# Mutational analysis of a minibinder against a NAC domain-containing protein

The target, a NAC domain-containing protein from Pentapetalae, is represented by this sequence, possibly a single domain: MVDRDSSEAHMSIAASSIFPGFRFCPTDEELISYYLRKKLDGDEDSVQVISELELCTFEPWDLPEKSFIQSDNEWFFFSPRGRKYPNGSQSKRATECGYWKATGKERVVKSGQNVIGTKRTLVFHLGRAPKGERTEWIMHEYCVNDKSQVNSLIFFFC

The starting design is a minibinder of 65 residues: QLFKRLRQLKIKKQILEFQDWRLEQYLKKDKGDEETKKILRKFREMMEELEKAFEKAMEEYKKLQ

Structure prediction before any mutation:
Amino acid sequence: MVDRDSSEAHMSIAASSIFPGFRFCPTDEELISYYLRKKLDGDEDSVQVISELELCTFEPWDLPEKSFIQSDNEWFFFSPRGRKYPNGSQSKRATECGYWKATGKERVVKSGQNVIGTKRTLVFHLGRAPKGERTEWIMHEYCVNDKSQVNSLIFFFC
Amino acid sequence: QLFKRLRQLKIKKQILEFQDWRLEQYLKKDKGDEETKKILRKFREMMEELEKAFEKAMEEYKKLQ
Repeated sequence: MVDRDSSEAHMSIAASSIFPGFRFCPTDEELISYYLRKKLDGDEDSVQVISELELCTFEPWDLPEKSFIQSDNEWFFFSPRGRKYPNGSQSKRATECGYWKATGKERVVKSGQNVIGTKRTLVFHLGRAPKGERTEWIMHEYCVNDKSQVNSLIFFFC
Repeated sequence: QLFKRLRQLKIKKQILEFQDWRLEQYLKKDKGDEETKKILRKFREMMEELEKAFEKAMEEYKKLQ
């Protein structure tokens, strides 16, 4: 998987492979600047290739089949916001079988020198917090800096 | 069959629209990059052909209603 914060290297790779099919490999900057921005601006028809669903209502192994863009190992979703988690515990995003746990600090995403949003990484753990077992299911959650934002974008992979 | 084809054409078109936007962002930084301009022209030709195919498929779909 390409590092999402290496836009110059990613553009060079994408240019060399533009014609071997319809690859969908946006960078962190592009996910926010194009896809999430268009969604939040109401241009939903332009971004229909990214499904919208509430992630915690599904186990991670059920998510791949819900993506419009078929892939063996990576998928994209919009997730509605407005839901409030009453505590800051490790089980902020629980499912029936497990929970998503944040790893590391939230990081800024920039376009040039301008901060355009944030990215955080979560790893799915099977079982009950805090004793769950780490899995290979990983998500990056992208948000804009808008205080009234209604959606985030999820890059989900294993 | 025909519904699946319409969906796939729409998906392909939307992916090409992203690639067009991406290449335009790159050209803002390097307006003389002739290789990127050549790729962009090919993408726009592909988008025109996808639009024609989508219109033809949609016309066929409406006749079967």

The site combines hydrophobic target residues, including I18, F19, F22, V49 and F68, with acidic E30 and accessible backbone groups. On the binder's first helix, Q14 hydrogen-bonds to the backbone of target D45, Q48 and V49, while F18 and W21 lie against target E30 and Y34. The second helix meets target I18, F19 and F22.

All complexes described here are computed models, and every binding outcome is a prediction drawn from them rather than a measurement. Each mutant is built on and compared with the running best, initially the starting design.

## 1. F43M

Binder F43, on the second helix, rests against target I18. Replacing it with methionine is predicted to leave binding about the same, and the mutation is not kept. M43 finds no stable partner, the binder shifts, and its M46 parts from target F22. These second-helix contacts appear to contribute little in the starting design.

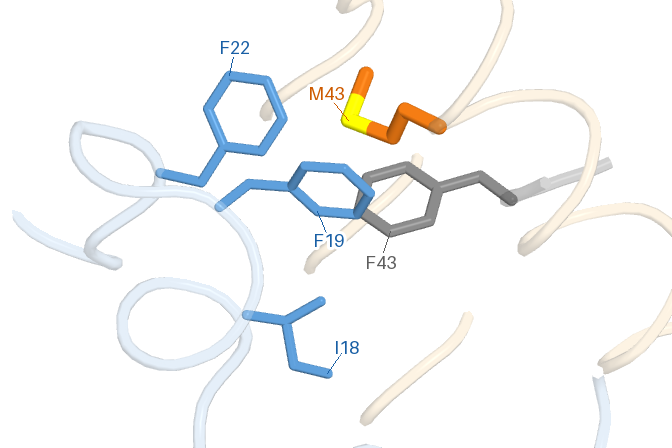
Binder mutation F43M, with the old side chain in gray, the new one in orange, and target I18, F19 and F22 in blue. In every panel, a dashed line is a polar contact in that particular model; the text goes by what most predictions agree on, which may be fewer bonds.

## 2. R22A

Binder R22, on the first helix, forms a salt bridge with target E30 and a hydrogen bond to the backbone of target C25. Truncation to alanine is computed to be neutral, so the running best stands. A22 only grazes target E30, and in the shifted complex binder L16 and M46 leave target F22. The arginine's polar bonds may do little more than repay the cost of removing water from the groups involved.

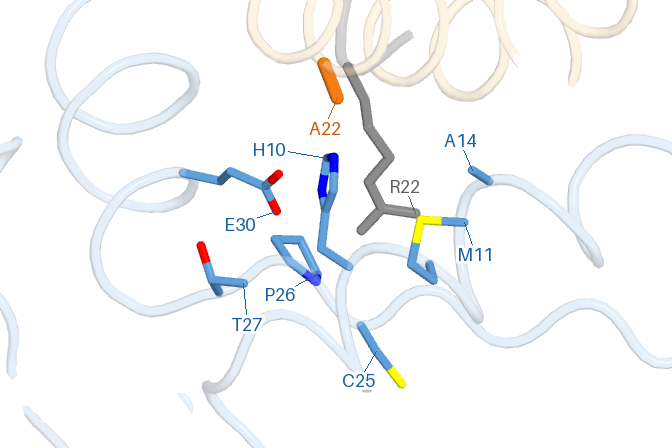
Binder mutation R22A, shown with target residues including C25, P26, T27 and E30.

## 3. R22V

The same arginine, partner of target C25 and E30, now becomes a branched, nonpolar valine. Predicted binding is essentially unchanged, and R22 stays. V22 scarcely reaches target E30. As the binder moves, its K12, L16 and F18 pick up target I18, F19 and F24, respectively, while its I15 and L16 lose target F22 and its W21 loses target E30. The gains and losses plausibly cancel.

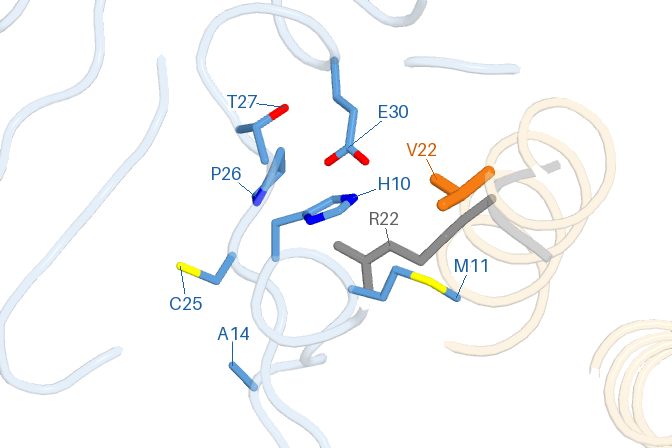
Binder mutation R22V, with target C25, P26, T27 and E30 among the residues drawn.

## 4. I11R

Binder I11, on the first helix, sits against target V49. Arginine here is predicted to weaken binding and is discarded. R11 lies against target F68 instead, while binder R7 loses that ring and binder L16 loses target F22. A charged side chain is probably a poor substitute for a compact hydrocarbon on this hydrophobic patch.

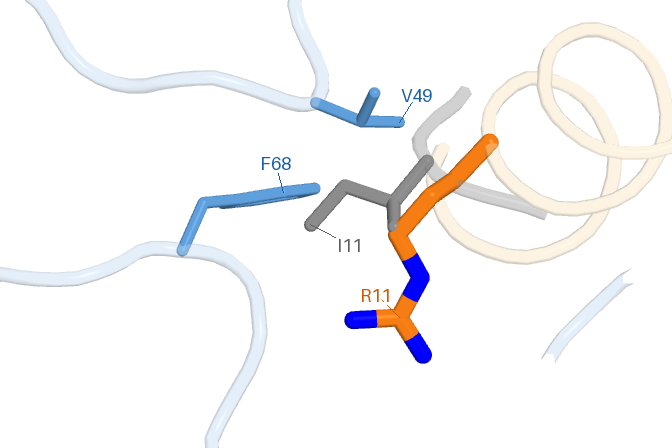
Binder mutation I11R beside target V49 and F68.

## 5. R22N

Asparagine, a short polar amide, replaces binder R22, which bonds to target C25 and E30. The mutation is computed to be strongly unfavorable and is dropped. The binder can no longer be placed on the target with confidence, so contacts offer no explanation. Because alanine and valine are tolerated, loss of the arginine alone is unlikely to be the cause. Asparagine's low helix propensity, combined with a polar group close to the backbone, may be responsible.

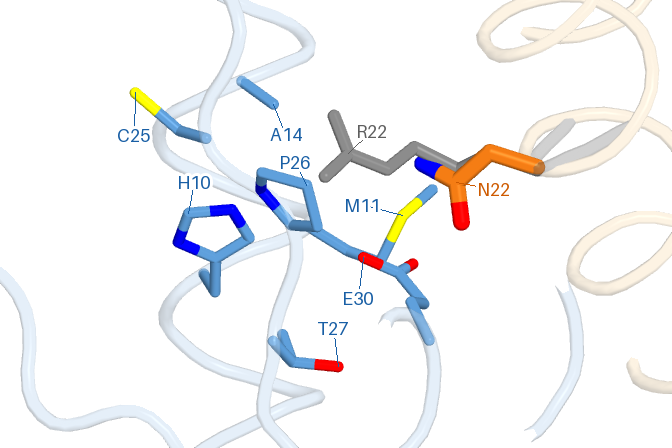
Binder mutation R22N, superimposed on the earlier design's pose, with target residues including C25, P26, T27 and E30.

## 6. F18L

Binder F18, on the first helix, nestles among target P26, E30, Y34 and Y35. Substituting leucine is predicted to weaken binding, so phenylalanine remains. L18 touches the same residues, and binder I11 and R22 gain packing against target I69 and E30, respectively. However, binder W21 loses target E30, and binder R22 loses its bond to target C25. Leucine probably fills this tyrosine-lined pocket less fully than a broad aromatic ring.

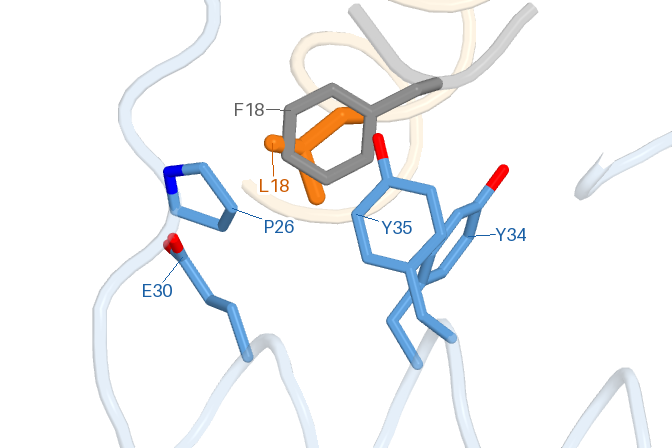
Binder mutation F18L among target P26, E30, Y34 and Y35.

## 7. K12I

Binder K12, on the first helix, leans on target F22. Exchanging it for isoleucine makes no appreciable difference to predicted binding, and the running best is unchanged. I12 meets target I18, and the repositioned binder brings its R7, I11 and Q14 against target M11, I13 and D45, respectively. These gains may be offset as binder L16 and M46 leave target F22 and binder F43 leaves target I18.

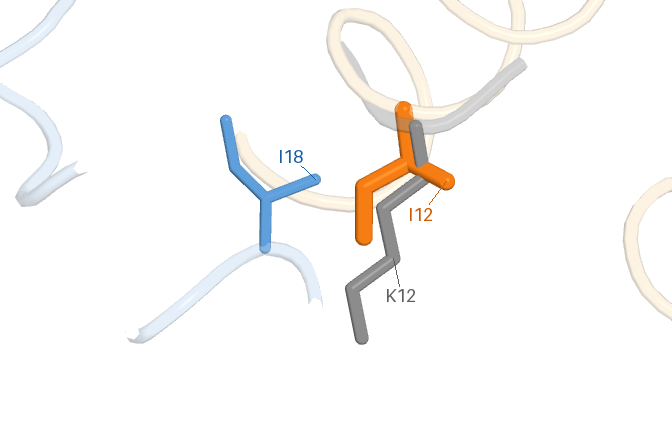
Binder mutation K12I near target I18, with the old binder superimposed on the new pose.

## 8. F18V

Valine takes the place of binder F18, whose ring contacts target P26, E30, Y34 and Y35. This change is computed to be unfavorable and is not retained. V18 falls short of target P26, and the binder shifts. Its Q14 trades backbone hydrogen bonds with target D45, Q48 and V49 for a bond to target S46 and packing against target Y35. Together with F18L, this suggests that the pocket prefers a large aromatic side chain to a smaller aliphatic one.

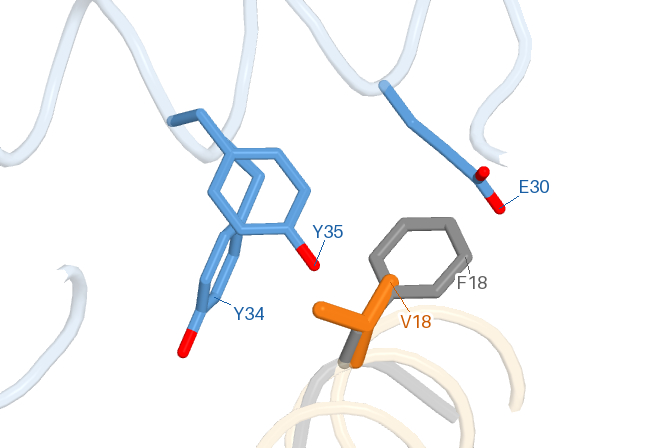
Binder mutation F18V with target E30, Y34 and Y35, the old binder overlaid on the new pose.

## 9. I11L and K12I

This mutant alters neighbors on the binder's first helix: I11, which touches target V49, becomes leucine, and K12, which touches target F22, becomes isoleucine. The pair is predicted to strengthen binding, and the mutant becomes the running best.

In the shifted complex, binder L11 spans target V49 and F68, binder I12 meets target I13, and binder I15 gains target I18 and V49. Binder R7 moves from target F68 to M11, while binder L16 and F43 lose target F22 and I18, respectively. A more continuous hydrophobic face is the likely benefit. K12I alone is neutral, but I11L is not tested alone, so the gain could come from the leucine or from the combination.

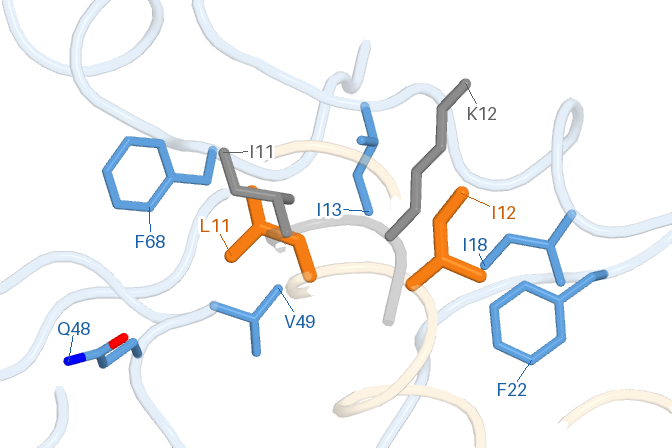
Binder mutations I11L and K12I with target I13, I18, F22, Q48, V49 and F68.

## 10. K4D and I15T

Binder K4, near the start of the first helix, touches target M11 and becomes aspartate. Binder I15, surrounded by target I13, I18, F22, V49 and I69, becomes threonine. Together they are predicted to weaken binding, and neither is kept.

D4 has no lasting contact, and T15 merely brushes target F22. The binder moves, its R7 losing target M11 while its L16 and Q19 engage target F22. Placing a smaller, polar residue within a hydrophobic cluster is a plausible cause, although the effects of the two mutations cannot be separated.

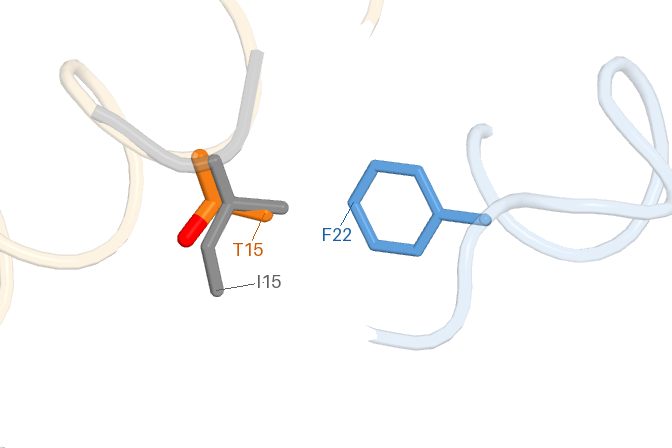
Binder mutation I15T near target F22, with the old binder overlaid on the new pose.

## 11. R7F

Binder R7, on the first helix, lies against target M11 in the running best. Phenylalanine at this position is computed to be favorable and is carried forward. F7 contacts both target M11 and F68. Nearby, binder F3 gains target M11, binder L11 gains target I13, and binder Q8 hydrogen-bonds to the backbone of target S12. The ring probably suits its nonpolar neighbors better than a charged group does, and may help settle the target's M11 to I13 segment against the helix.

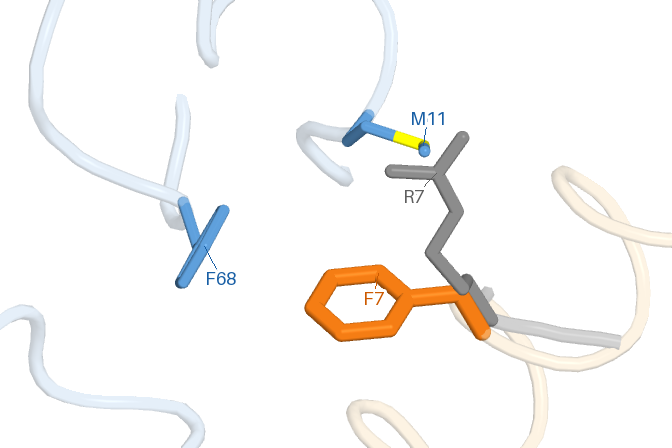
Binder mutation R7F beside target M11 and F68.

## 12. Q25R

Binder Q25, toward the far end of the first helix, has no persistent contact with the target. Changing it to arginine is predicted to strengthen binding, giving a new running best. R25 forms a salt bridge with target E29, while binder I15 gains target F24 and binder W21 gains target S33. Arginine's length and positive charge probably extend the interface to an acidic residue that glutamine leaves unused.

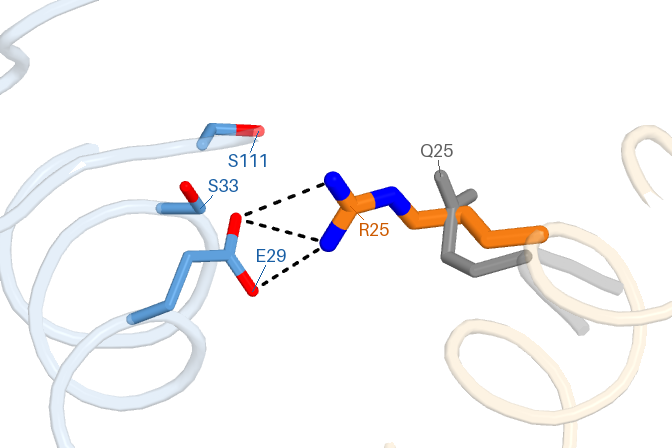
Binder mutation Q25R with target E29, S33 and S111.

## 13. M46L

Binder M46, on the second helix, now rests on target I18 and F19. Leucine in its place is computed to be neither favorable nor unfavorable, and methionine stays. L46 makes only glancing contact with the same residues. As with F43M, loosening the packing of the second helix appears to cost little.

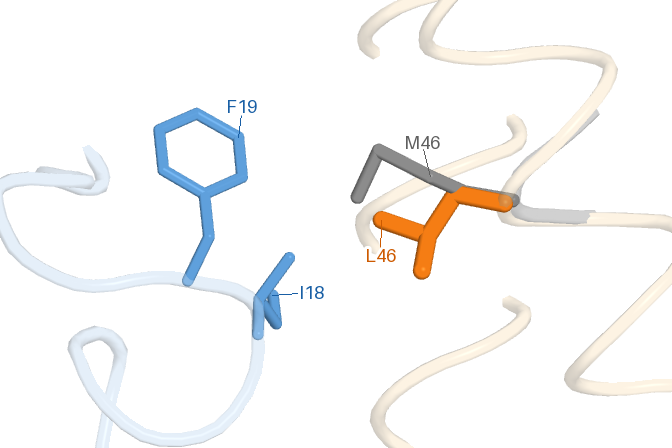
Binder mutation M46L beside target I18 and F19.

## 14. K42M

Binder K42, also on the second helix, has no stable target partner in the running best. With methionine here, predicted binding stays about level, and the mutation is not adopted. M42 reaches target F19 and binder Q8 engages target H10 and M11, but binder I12 loses target I18. The added contacts may be too peripheral to matter, or may be balanced by that loss.

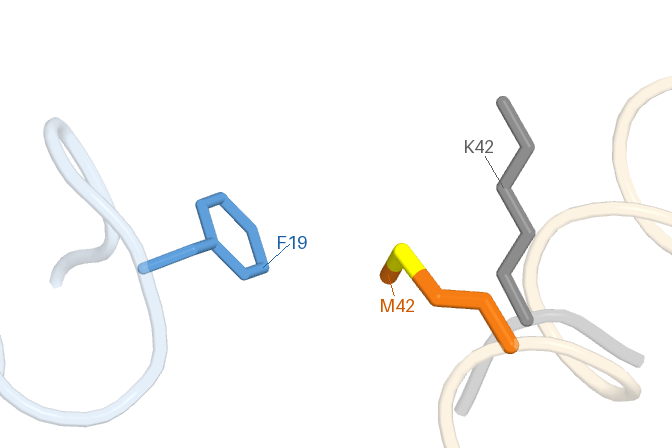
Binder mutation K42M next to target F19.

## 15. K4A

Binder K4 lies along target H10 and M11. Shortening it to alanine is computed to be neutral, leaving the running best in place. A4 hardly reaches either residue, while binder Q8 gains a hydrogen bond to the backbone of target H10. The lysine's length and charge seem dispensable at this edge of the interface.

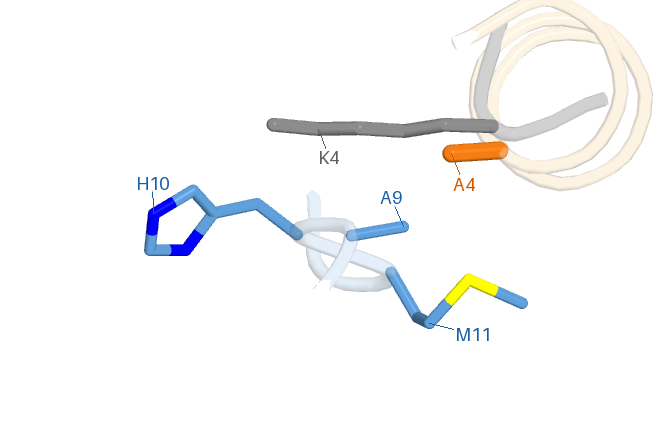
Binder mutation K4A with target A9, H10 and M11.

## 16. K4A and K56E

Alanine again replaces binder K4, the neighbor of target H10 and M11, while glutamate replaces binder K56, a second-helix residue with no regular target contact. The pair is predicted to leave binding much as it is, and neither mutation is kept. A4 touches target H10, binder Q8 again bonds to that residue's backbone, and E56 finds no steady partner. The charge reversal probably matters little because it lies outside the interface.

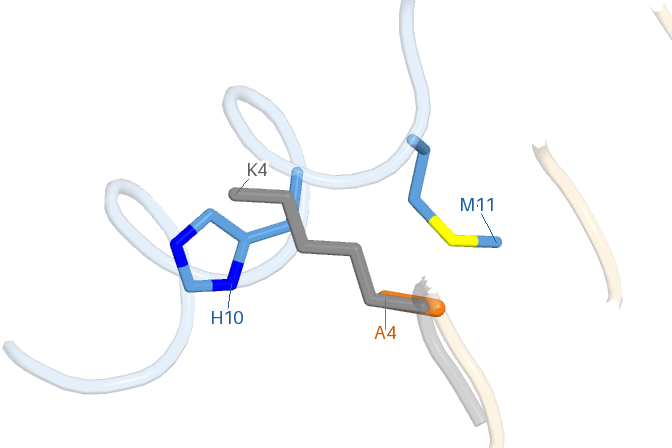
Binder mutation K4A beside target H10 and M11.

## The resulting design and the target's preferences

The best design overall is mutant 12, which carries I11L, K12I, R7F and Q25R: QLFKRLFQLKLIKQILEFQDWRLERYLKKDKGDEETKKILRKFREMMEELEKAFEKAMEEYKKLQ

It is predicted to bind far more strongly than the starting design, and its interface is modeled with confidence.

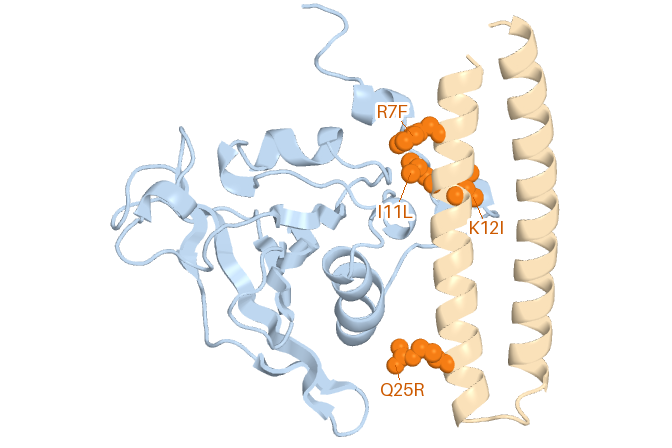
The whole final complex, with the target in pale blue, the binder in pale orange, and side chains that differ from the start as orange spheres.

The predictions favor a binder whose first helix presents a long hydrophobic face. Phenylalanine at binder position 7 joins target M11 and F68. Leucine at 11 and isoleucine at 12, favorable as a pair, cover target I13, I18, V49 and F68. Isoleucine at 15 sits among target I18, F22, F24 and V49, and phenylalanine at 18 fills the pocket formed by target F24, P26, E30, Y34 and Y35.

Polar residues complement this face. Binder Q8 and Q14 hydrogen-bond to the target backbone, although neither is tested by mutation, and arginine at 25 is favored opposite target E29. Not every modeled salt bridge matters equally, since binder R22 can give way to alanine or valine in the starting design. Alanine at binder position 4 and the substitutions tried at 42, 43, 46 and 56 likewise make little predicted difference.

The predictions disfavor arginine at binder position 11, smaller aliphatic residues at 18, the combination of aspartate at 4 with threonine at 15, and, most strongly, asparagine at 22.